# An antibody Fv meets a bacterial GxxExxY protein

Here is our target, a bacterial GxxExxY protein: MILYTEIMIQIIQAKLSYKLVGLCFQVHNELGRFCREKQYSDLLETLLLEYNIRFHKEVFIDNETRSNKPDYIIEDTIIIDLKAKRVITKEDYYQMQRYLKNSNIQLGIIVNFRDSFLKPKRVINTSFNHS

And here is our starting Fv, numbered sequentially along each chain: VH: QVQLVQSGAEVKKPGSSVKVSCKASGYTISKGILHWVRQAPGQGLEWIGYIDLRFHEIEYNQKFKDKATITADESTNTAYMELSSLRSEDTAVYYCARLSYRGGYWGQGTLVTVSS VL: DIQMTQSPSTLSASVGDRVTITCSASSSIYYLHWYQQKPGKAPKLLIYTTTTLESGVPARFSGSGSGTEFTLTISSLQPDDFATYYCHQITSDTVTFGQGTKVEVK

A model of the two together, with the target as the first chain:
């Protein structure tokens, strides 16, 4: 019962995350590693539209971070966070987990464009409600 | 500027096949999705299918999946659509188009006339 | 499969008229595009993502709507606007067009 539904959900998110990560590699290849986050996000938005991938920006206000930088919600099923900094920290993972829980989204992806080779980080919402 | 230039008009006999080409300039066909659409004389627009070279997807409208074959050649930046087992009902202008949430850019169209 | 139905199929109008064309979807869609087509020509994009005018499109054209109901409006019809208009939607697996609305001289 539950297994078949979970397999189908994983397949759908795997396909979308594969495409999304592929577009992030294209952004990294075109812009290199020393651009600002907005430059990466502007190009990613263009590619999302060209590949018929719906998205919208969310502003997550959080007392712990005081950041209001928008995260992207992709097809209402994936949150992606674009970074251009030296290292991804555990605070970045905690922030993503809060976004996932507050929005009831199953999968988050953190992408740091400063890396020489892009290494997207997957974050799974362990509290995700399938209903 | 994005341009899609299609091959010239074709006159074909029933039962034969035709291959229409669509050469892109101003973008690389592997960086977007290319669609094929037809328009019979005096009729509306009818979607045939698409090719996505980056993610290796080809999808067809169910009506056309035994009629049309979509391919592409990245080295020449050209997409192709082959129509098989032509019938007089296949007489139409065939367009390639880049259709996305950003809207669309269309080729000039290729008239395929099927007559005995 | 999402069905797109335009209304009206044919519209007779005079220069200066306000023209309204509607497009109904059989289920909710996210974005809708509008195209203009003249005889012997490929469709030309007018409006994308429901409300955004394509570069070079006159301001007399506007789009609105959401969910299943969408509208193209021409505020003051000009001689260049006599044409056929199509609505168009894309999902991940399908593309559909409305059947067209021909705007012709009264």
């Amino acid at each position: 019962m539950i297994l078949y539904t979970e397999i189908m959900i994983q397949i759908i998110q795997a396909k979308l995350s594969y495409k999304l990560v592929g577009l992030c590699f294209q952004v990294h290849n075109e812009l290199g590693r020393f651009c600002r986050e907005k430059q990466y996000s502007d190009l990613l938005e263009t590619l999302l539209l060209e590949y018929n991938i719906r998205f919208h920006k969310e502003v997550f206000i959080d007392n712990e971070t005081r950041s209001n930088k928008p995260d992207y919600i992709i097809e209402d099923t994936i949150i992606i966070d674009l970074k251009a900094k030296r290292v991804i920290t555990k605070e970045d993972y905690y922030q993503m987990q809060r976004y996932l829980k507050n929005s009831n989204i199953q999968l988050g992806i953190i992408v740091n464009f400063r890396d020489s080779f892009l290494k997207p980080k997957r974050v799974i919402n362990t509290s995700f409600n399938h209903s | 500027q994005v341009q899609l230039v299609q091959s010239g008009a074709e006159v074909k006999k029933p039962g034969s096949s035709v291959k229409v080409s669509c050469k892109a300039s101003g973008y690389t066909i592997s960086k977007g999705i290319l669609h094929w659409v037809r328009q019979a004389p005096g009729q509306g627009l009818e979607w045939i299918g698409y090719i996505d070279l980056r993610f290796h997807e080809i999808e067809y409208n169910q009506k056309f999946k035994d009629k049309a074959t979509i391919t592409a050649d990245e080295s020449t930046n050209t997409a192709y659509m082959e129509l098989s087992s032509l019938r007089s009902e296949d007489t139409a202008v065939y367009y390639c188009a880049r259709l996305s949430y950003r809207g669309g850019y269309w080729g000039q169209g290729t008239l395929v006339t099927v007559s005995s | 499969d999402i069905q797109m139905t335009q209304s009206p199929s044919t519209l007779s109008a005079s220069v200066g008229d306000r023209v309204t064309i509607t497009c109904s979807a059989s289920s909710s869609i996210y974005y809708l595009h509008w195209y203009q087509q003249k005889p012997g020509k490929a469709p030309k994009l007018l409006i994308y993502t429901t409300t955004t005018l394509e570069s070079g499109v006159p301001a007399r054209f506007s789009g609105s709507g959401s969910g299943t109901e969408f509208t193209l409006t021409i505020s003051s019809l000009q001689p260049d606007d006599f044409a056929t208009y199509y609505c168009h939607q894309i999902t991940s697996d399908t593309v559909t067009f409305g059947q067209g609305t021909k705007v012709e001289v009264k």

The site spans helical residues between target K15 and Q26 and a stretch running from L49 into a loop and strand. Heavy I33, D52, R54 and F55 gather around target Y51, while heavy CDR3 lies along target L49 to R54. Every structure and outcome we discuss is computed rather than measured. We compare each mutant with the best design so far, the reference.

## The heavy-chain loops

Scoring heavy E57Y suggests far poorer predicted binding. The glutamate forms salt bridges with target K15 and K19, which a neutral tyrosine cannot do. Lost charge pairing is the likely cause, though the mutant cannot be placed reliably on the target.

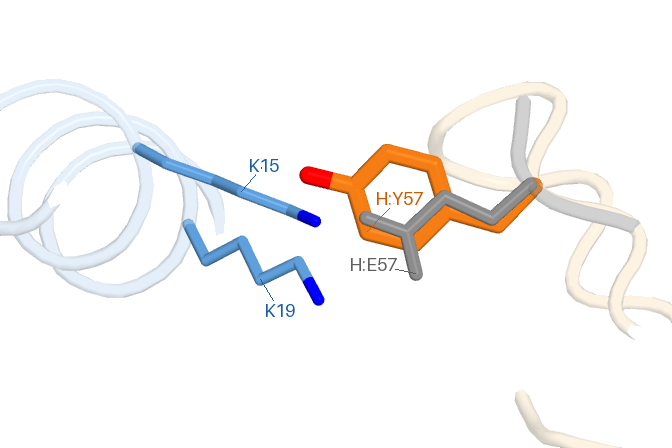
Heavy E57Y overlaid on the reference pose, with the old side chain gray, the new one orange, and target K15 and K19 blue. Here and below, any dashes link polar atoms that lie close in one sampled model; the description keeps to bonds found in a majority of the models.

Relative to the reference, heavy G32Y and E57Y with light I90Q is predicted to bind far worse. In the reference, the heavy G32 backbone hydrogen-bonds to target Y51, and light I90 touches target N52. Again we get no trustworthy pose. Since E57Y is so costly alone, we cannot judge its companions.

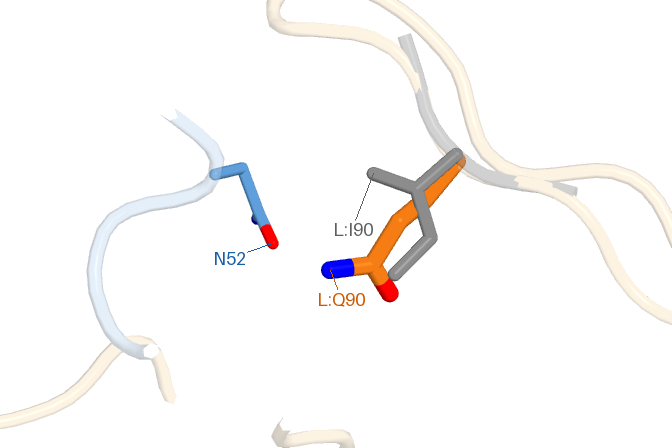
Light I90Q overlaid on the reference pose, beside target N52.

Following heavy R102I, the target is expected to be bound about as well as before. Arginine rests against target L49, and isoleucine touches E50 too. That brings no clear gain, so the reference stands.

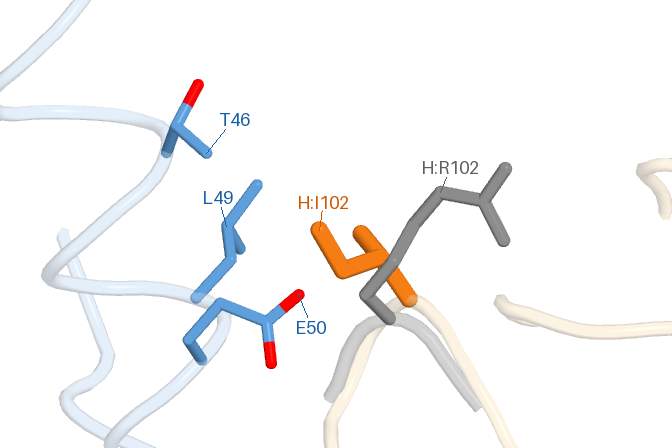
Heavy R102I with target T46, L49 and E50.

Put simply, heavy K31A is predicted to leave binding about as tight. A salt bridge to target E30 goes, and a backbone hydrogen bond to target Y51 appears. Either the bridge matters little or the new bond compensates. We keep the lysine.

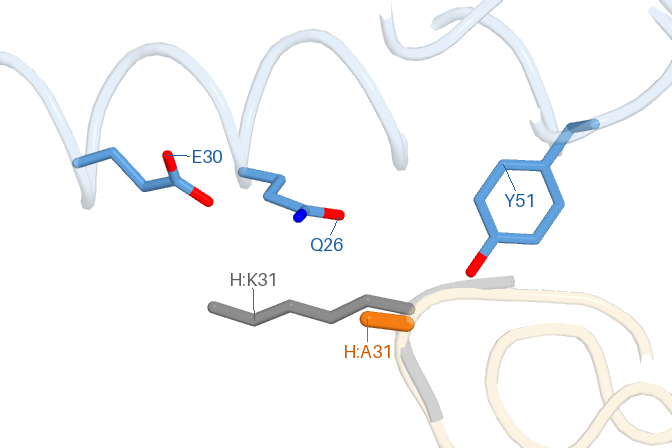
Heavy K31A with target Q26, E30 and Y51.

For heavy D52F, R54Y and R102H together, the computed verdict is strongly detrimental. Originally, heavy D52 and R54 touch target Y51, that arginine hydrogen-bonds to target Q26 and the G22 backbone, and heavy R102 meets target L49. Two new rings may crowd target Y51, but without a dependable pose or separate mutants, that remains a guess.

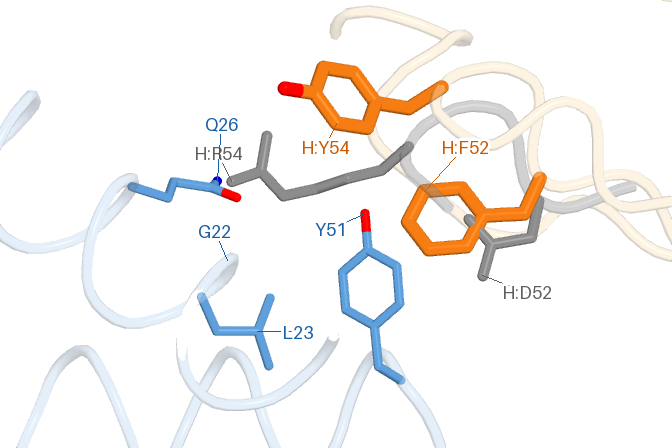
Heavy R54Y and D52F overlaid on the reference pose, with target G22, L23, Q26 and Y51.

## The CDR3 loops around target N52

Consider light S92M. Predicted affinity is raised, and this becomes our reference. Serine has no lasting contact, whereas methionine reaches target L16, I53 and E75, and its backbone hydrogen-bonds to that of target N52. Heavy F55 also picks up target G22. A long, flexible, nonpolar side chain plausibly covers a hydrophobic patch beyond serine's reach.

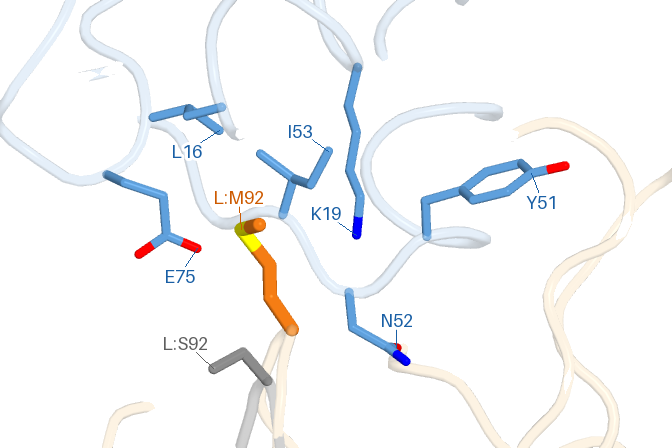
Light S92M with target L16, N52, I53 and E75.

Scoring heavy S100G, Y101R and R102I suggests far poorer predicted binding. Glycine gives up serine's contact with target E50 and only grazes N52. Tyrosine spans target L49, N52, I53 and R54, while its replacement keeps only L49 and loses the backbone hydrogen bonds to L49 and N52. Isoleucine holds target E50 but drops L49, and heavy G32 loses its bond to target Y51. Perhaps the loop loosens, but we cannot blame one mutation.

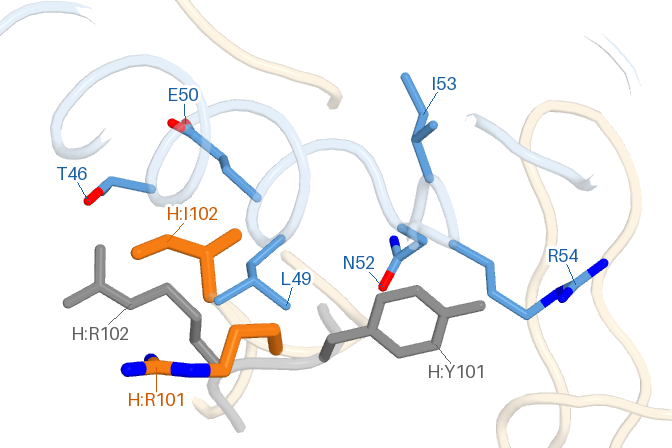
Heavy Y101R and R102I with target L49, E50, N52, I53 and R54.

Now take heavy R102I alone, with light M92 in place. Relative to the reference, it is predicted to bind better, and we carry it forward. Both side chains touch target L49 and E50, so local contacts do not explain the gain. Elsewhere, heavy R54 trades a hydrogen bond to target Y51 for one to the G22 backbone, and the heavy L99 backbone bonds to target N52. This mutation is neutral in the starting design, so its value seems to depend on context.

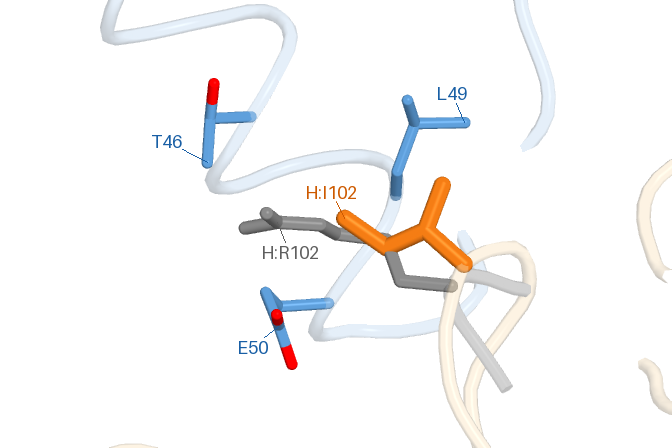
Heavy R102I beside target T46, L49 and E50.

## The helical face and the strand

Following heavy F55M and S100N with light I90W, the target is expected to be bound far worse. Methionine keeps target G22, L23 and Y51 but loses K19. Asparagine adds a hydrogen bond to the target E50 backbone, and tryptophan adds contact with target Y51 and a backbone bond to N52. But the pose shifts: heavy R54 exchanges its bonds to target G22 and Q26 for a salt bridge to E30, and heavy E57 loses target K15. The new contacts apparently cannot repay the disruption, whichever mutation causes it.

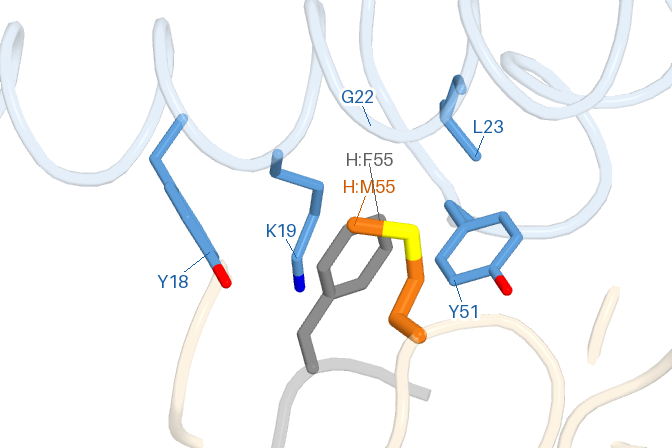
Heavy F55M with target Y18, K19, G22, L23 and Y51.

Put simply, heavy R54L and Y101N with light Y30W make the modelled binder stick more tightly, and we keep all three. Leucine gives up arginine's hydrogen bonds but still lies against target Q26 and Y51. Asparagine covers less than tyrosine, yet preserves the backbone bonds to target L49 and N52.

On the light chain, tryptophan spreads over target R54, F55, H56, E75 and D76. Neighbouring light Y31 takes over the hydrogen bond to the target F55 backbone and meets target L49 and R54. This broader coverage may outweigh the losses, which include a salt bridge from heavy E59 to target K15, but no mutant separates the contributions.

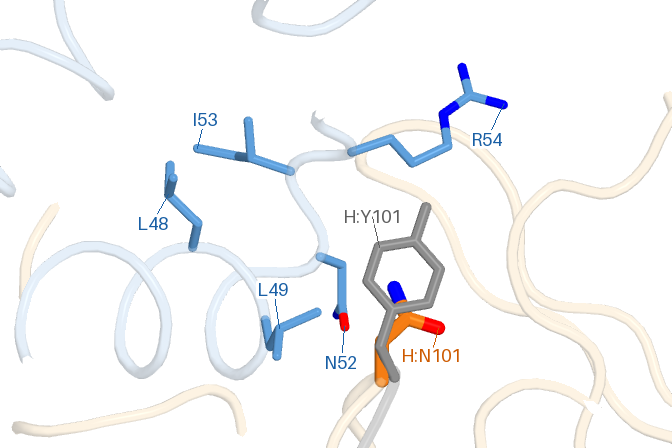
Heavy Y101N with target L48, L49, N52, I53 and R54.

## Light CDR3 and heavy CDR2

For heavy Y50S with light I90L and M92F, the computed verdict is detrimental. Heavy position 50 has no stable target contact either way, and leucine, like isoleucine, touches target N52. Phenylalanine keeps the backbone bond to target N52 but exchanges L16, K19 and I53 for E75. A rigid ring may fit that patch less well, though the other mutations could also matter.

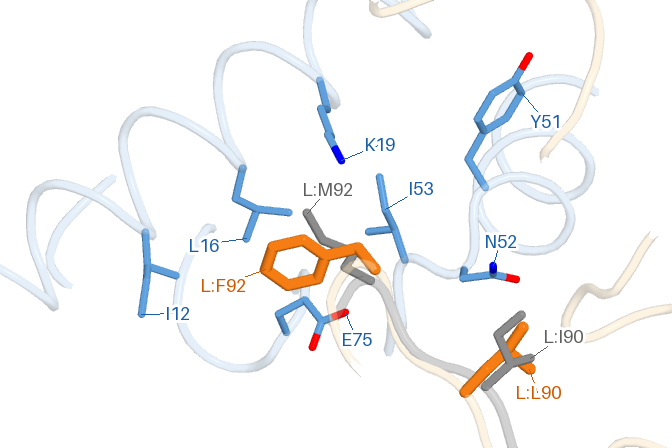
Light M92F and I90L with target L16, K19, N52, I53 and E75.

Consider light T91I. Predicted affinity is lowered. Both residues touch target R54, but light W30 loses target D76, and light Y31 loses target R54 and its bond to the F55 backbone. Isoleucine may unsettle light CDR1, costing more than is gained when heavy N101 adds a bond to target N52 and light M92 reaches target E75.

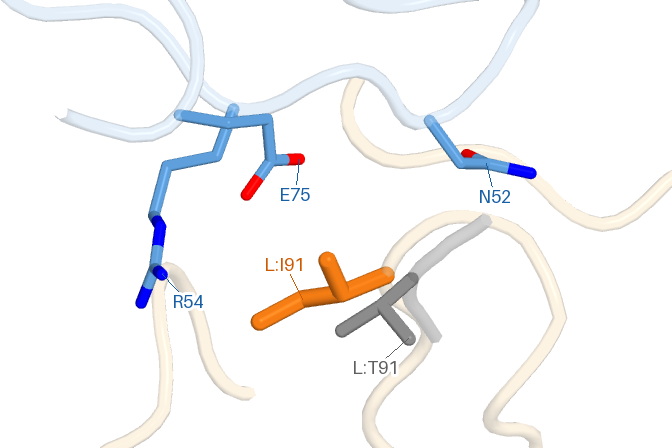
Light T91I with target N52, R54 and E75.

Scoring heavy D52E suggests essentially unchanged predicted binding. Either acid sits against target Y51, so there seems to be room for an extra methylene. We keep the aspartate.

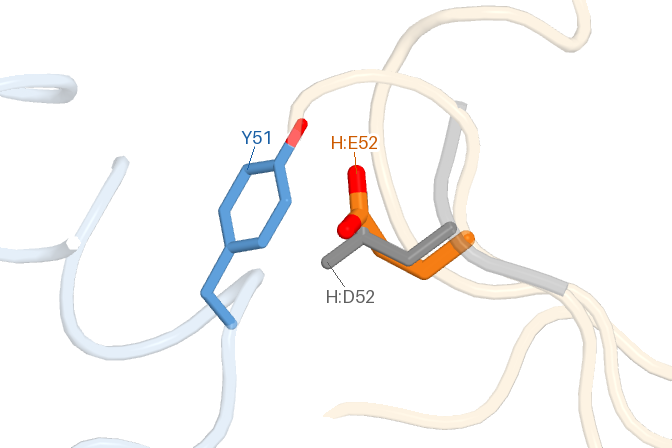
Heavy D52E with target Y51.

Relative to the reference, light M92D is expected to bind far worse. Contacts with target L16, K19 and I53 vanish, along with the backbone bond to N52, and light CDR1 and heavy N101 lose contacts too. A short, charged side chain is costly to bury and presumably ill suited to this largely nonpolar patch.

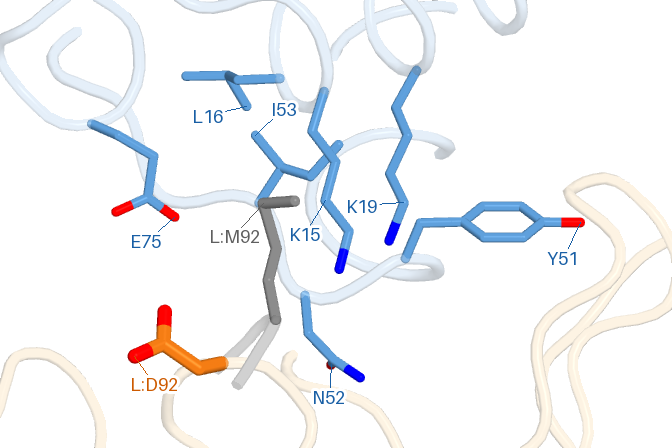
Light M92D with target K15, L16, K19, N52 and I53.

## The whole interface

Our best design carries heavy R54L, Y101N and R102I with light Y30W and S92M, and is predicted to bind far better than the start.

Here is its sequence: VH: QVQLVQSGAEVKKPGSSVKVSCKASGYTISKGILHWVRQAPGQGLEWIGYIDLLFHEIEYNQKFKDKATITADESTNTAYMELSSLRSEDTAVYYCARLSNIGGYWGQGTLVTVSS VL: DIQMTQSPSTLSASVGDRVTITCSASSSIWYLHWYQQKPGKAPKLLIYTTTTLESGVPARFSGSGSGTEFTLTISSLQPDDFATYYCHQITMDTVTFGQGTKVEVK

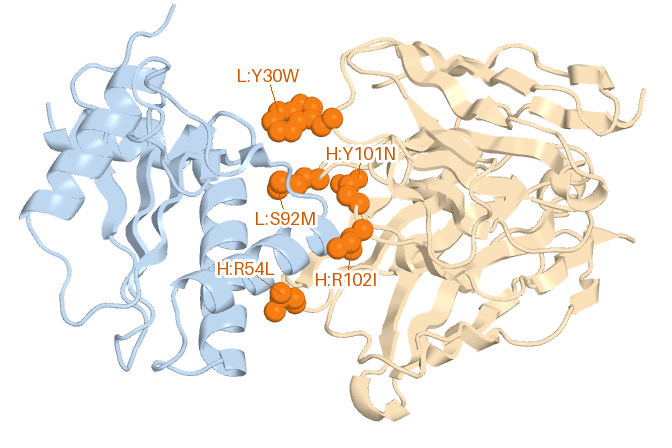
The final complex, with the target pale blue, the binder pale orange, and side chains that differ from the start as orange spheres.

So what does this target want? On the light chain, the predictions favor a flexible hydrophobe at 92 against target L16 and I53, and threonine at 91. They also favor a combination of a broad aromatic at light 30, leucine at heavy 54 and asparagine at heavy 101, whose backbone still bonds to target L49 and N52.

On the heavy chain, they favor an acid at 57 facing target K15 and K19, and isoleucine at 102 once light M92 is present. The best model also keeps heavy R98 paired with target E50, and surrounds target Y51 with heavy I33, F55 and an acid at 52.

The predictions argue against tyrosine at heavy 57, aspartate at light 92 and isoleucine at light 91. With less certainty about the cause, they also discourage combinations that add rings around target Y51 or break the backbone hydrogen bonds of heavy CDR3.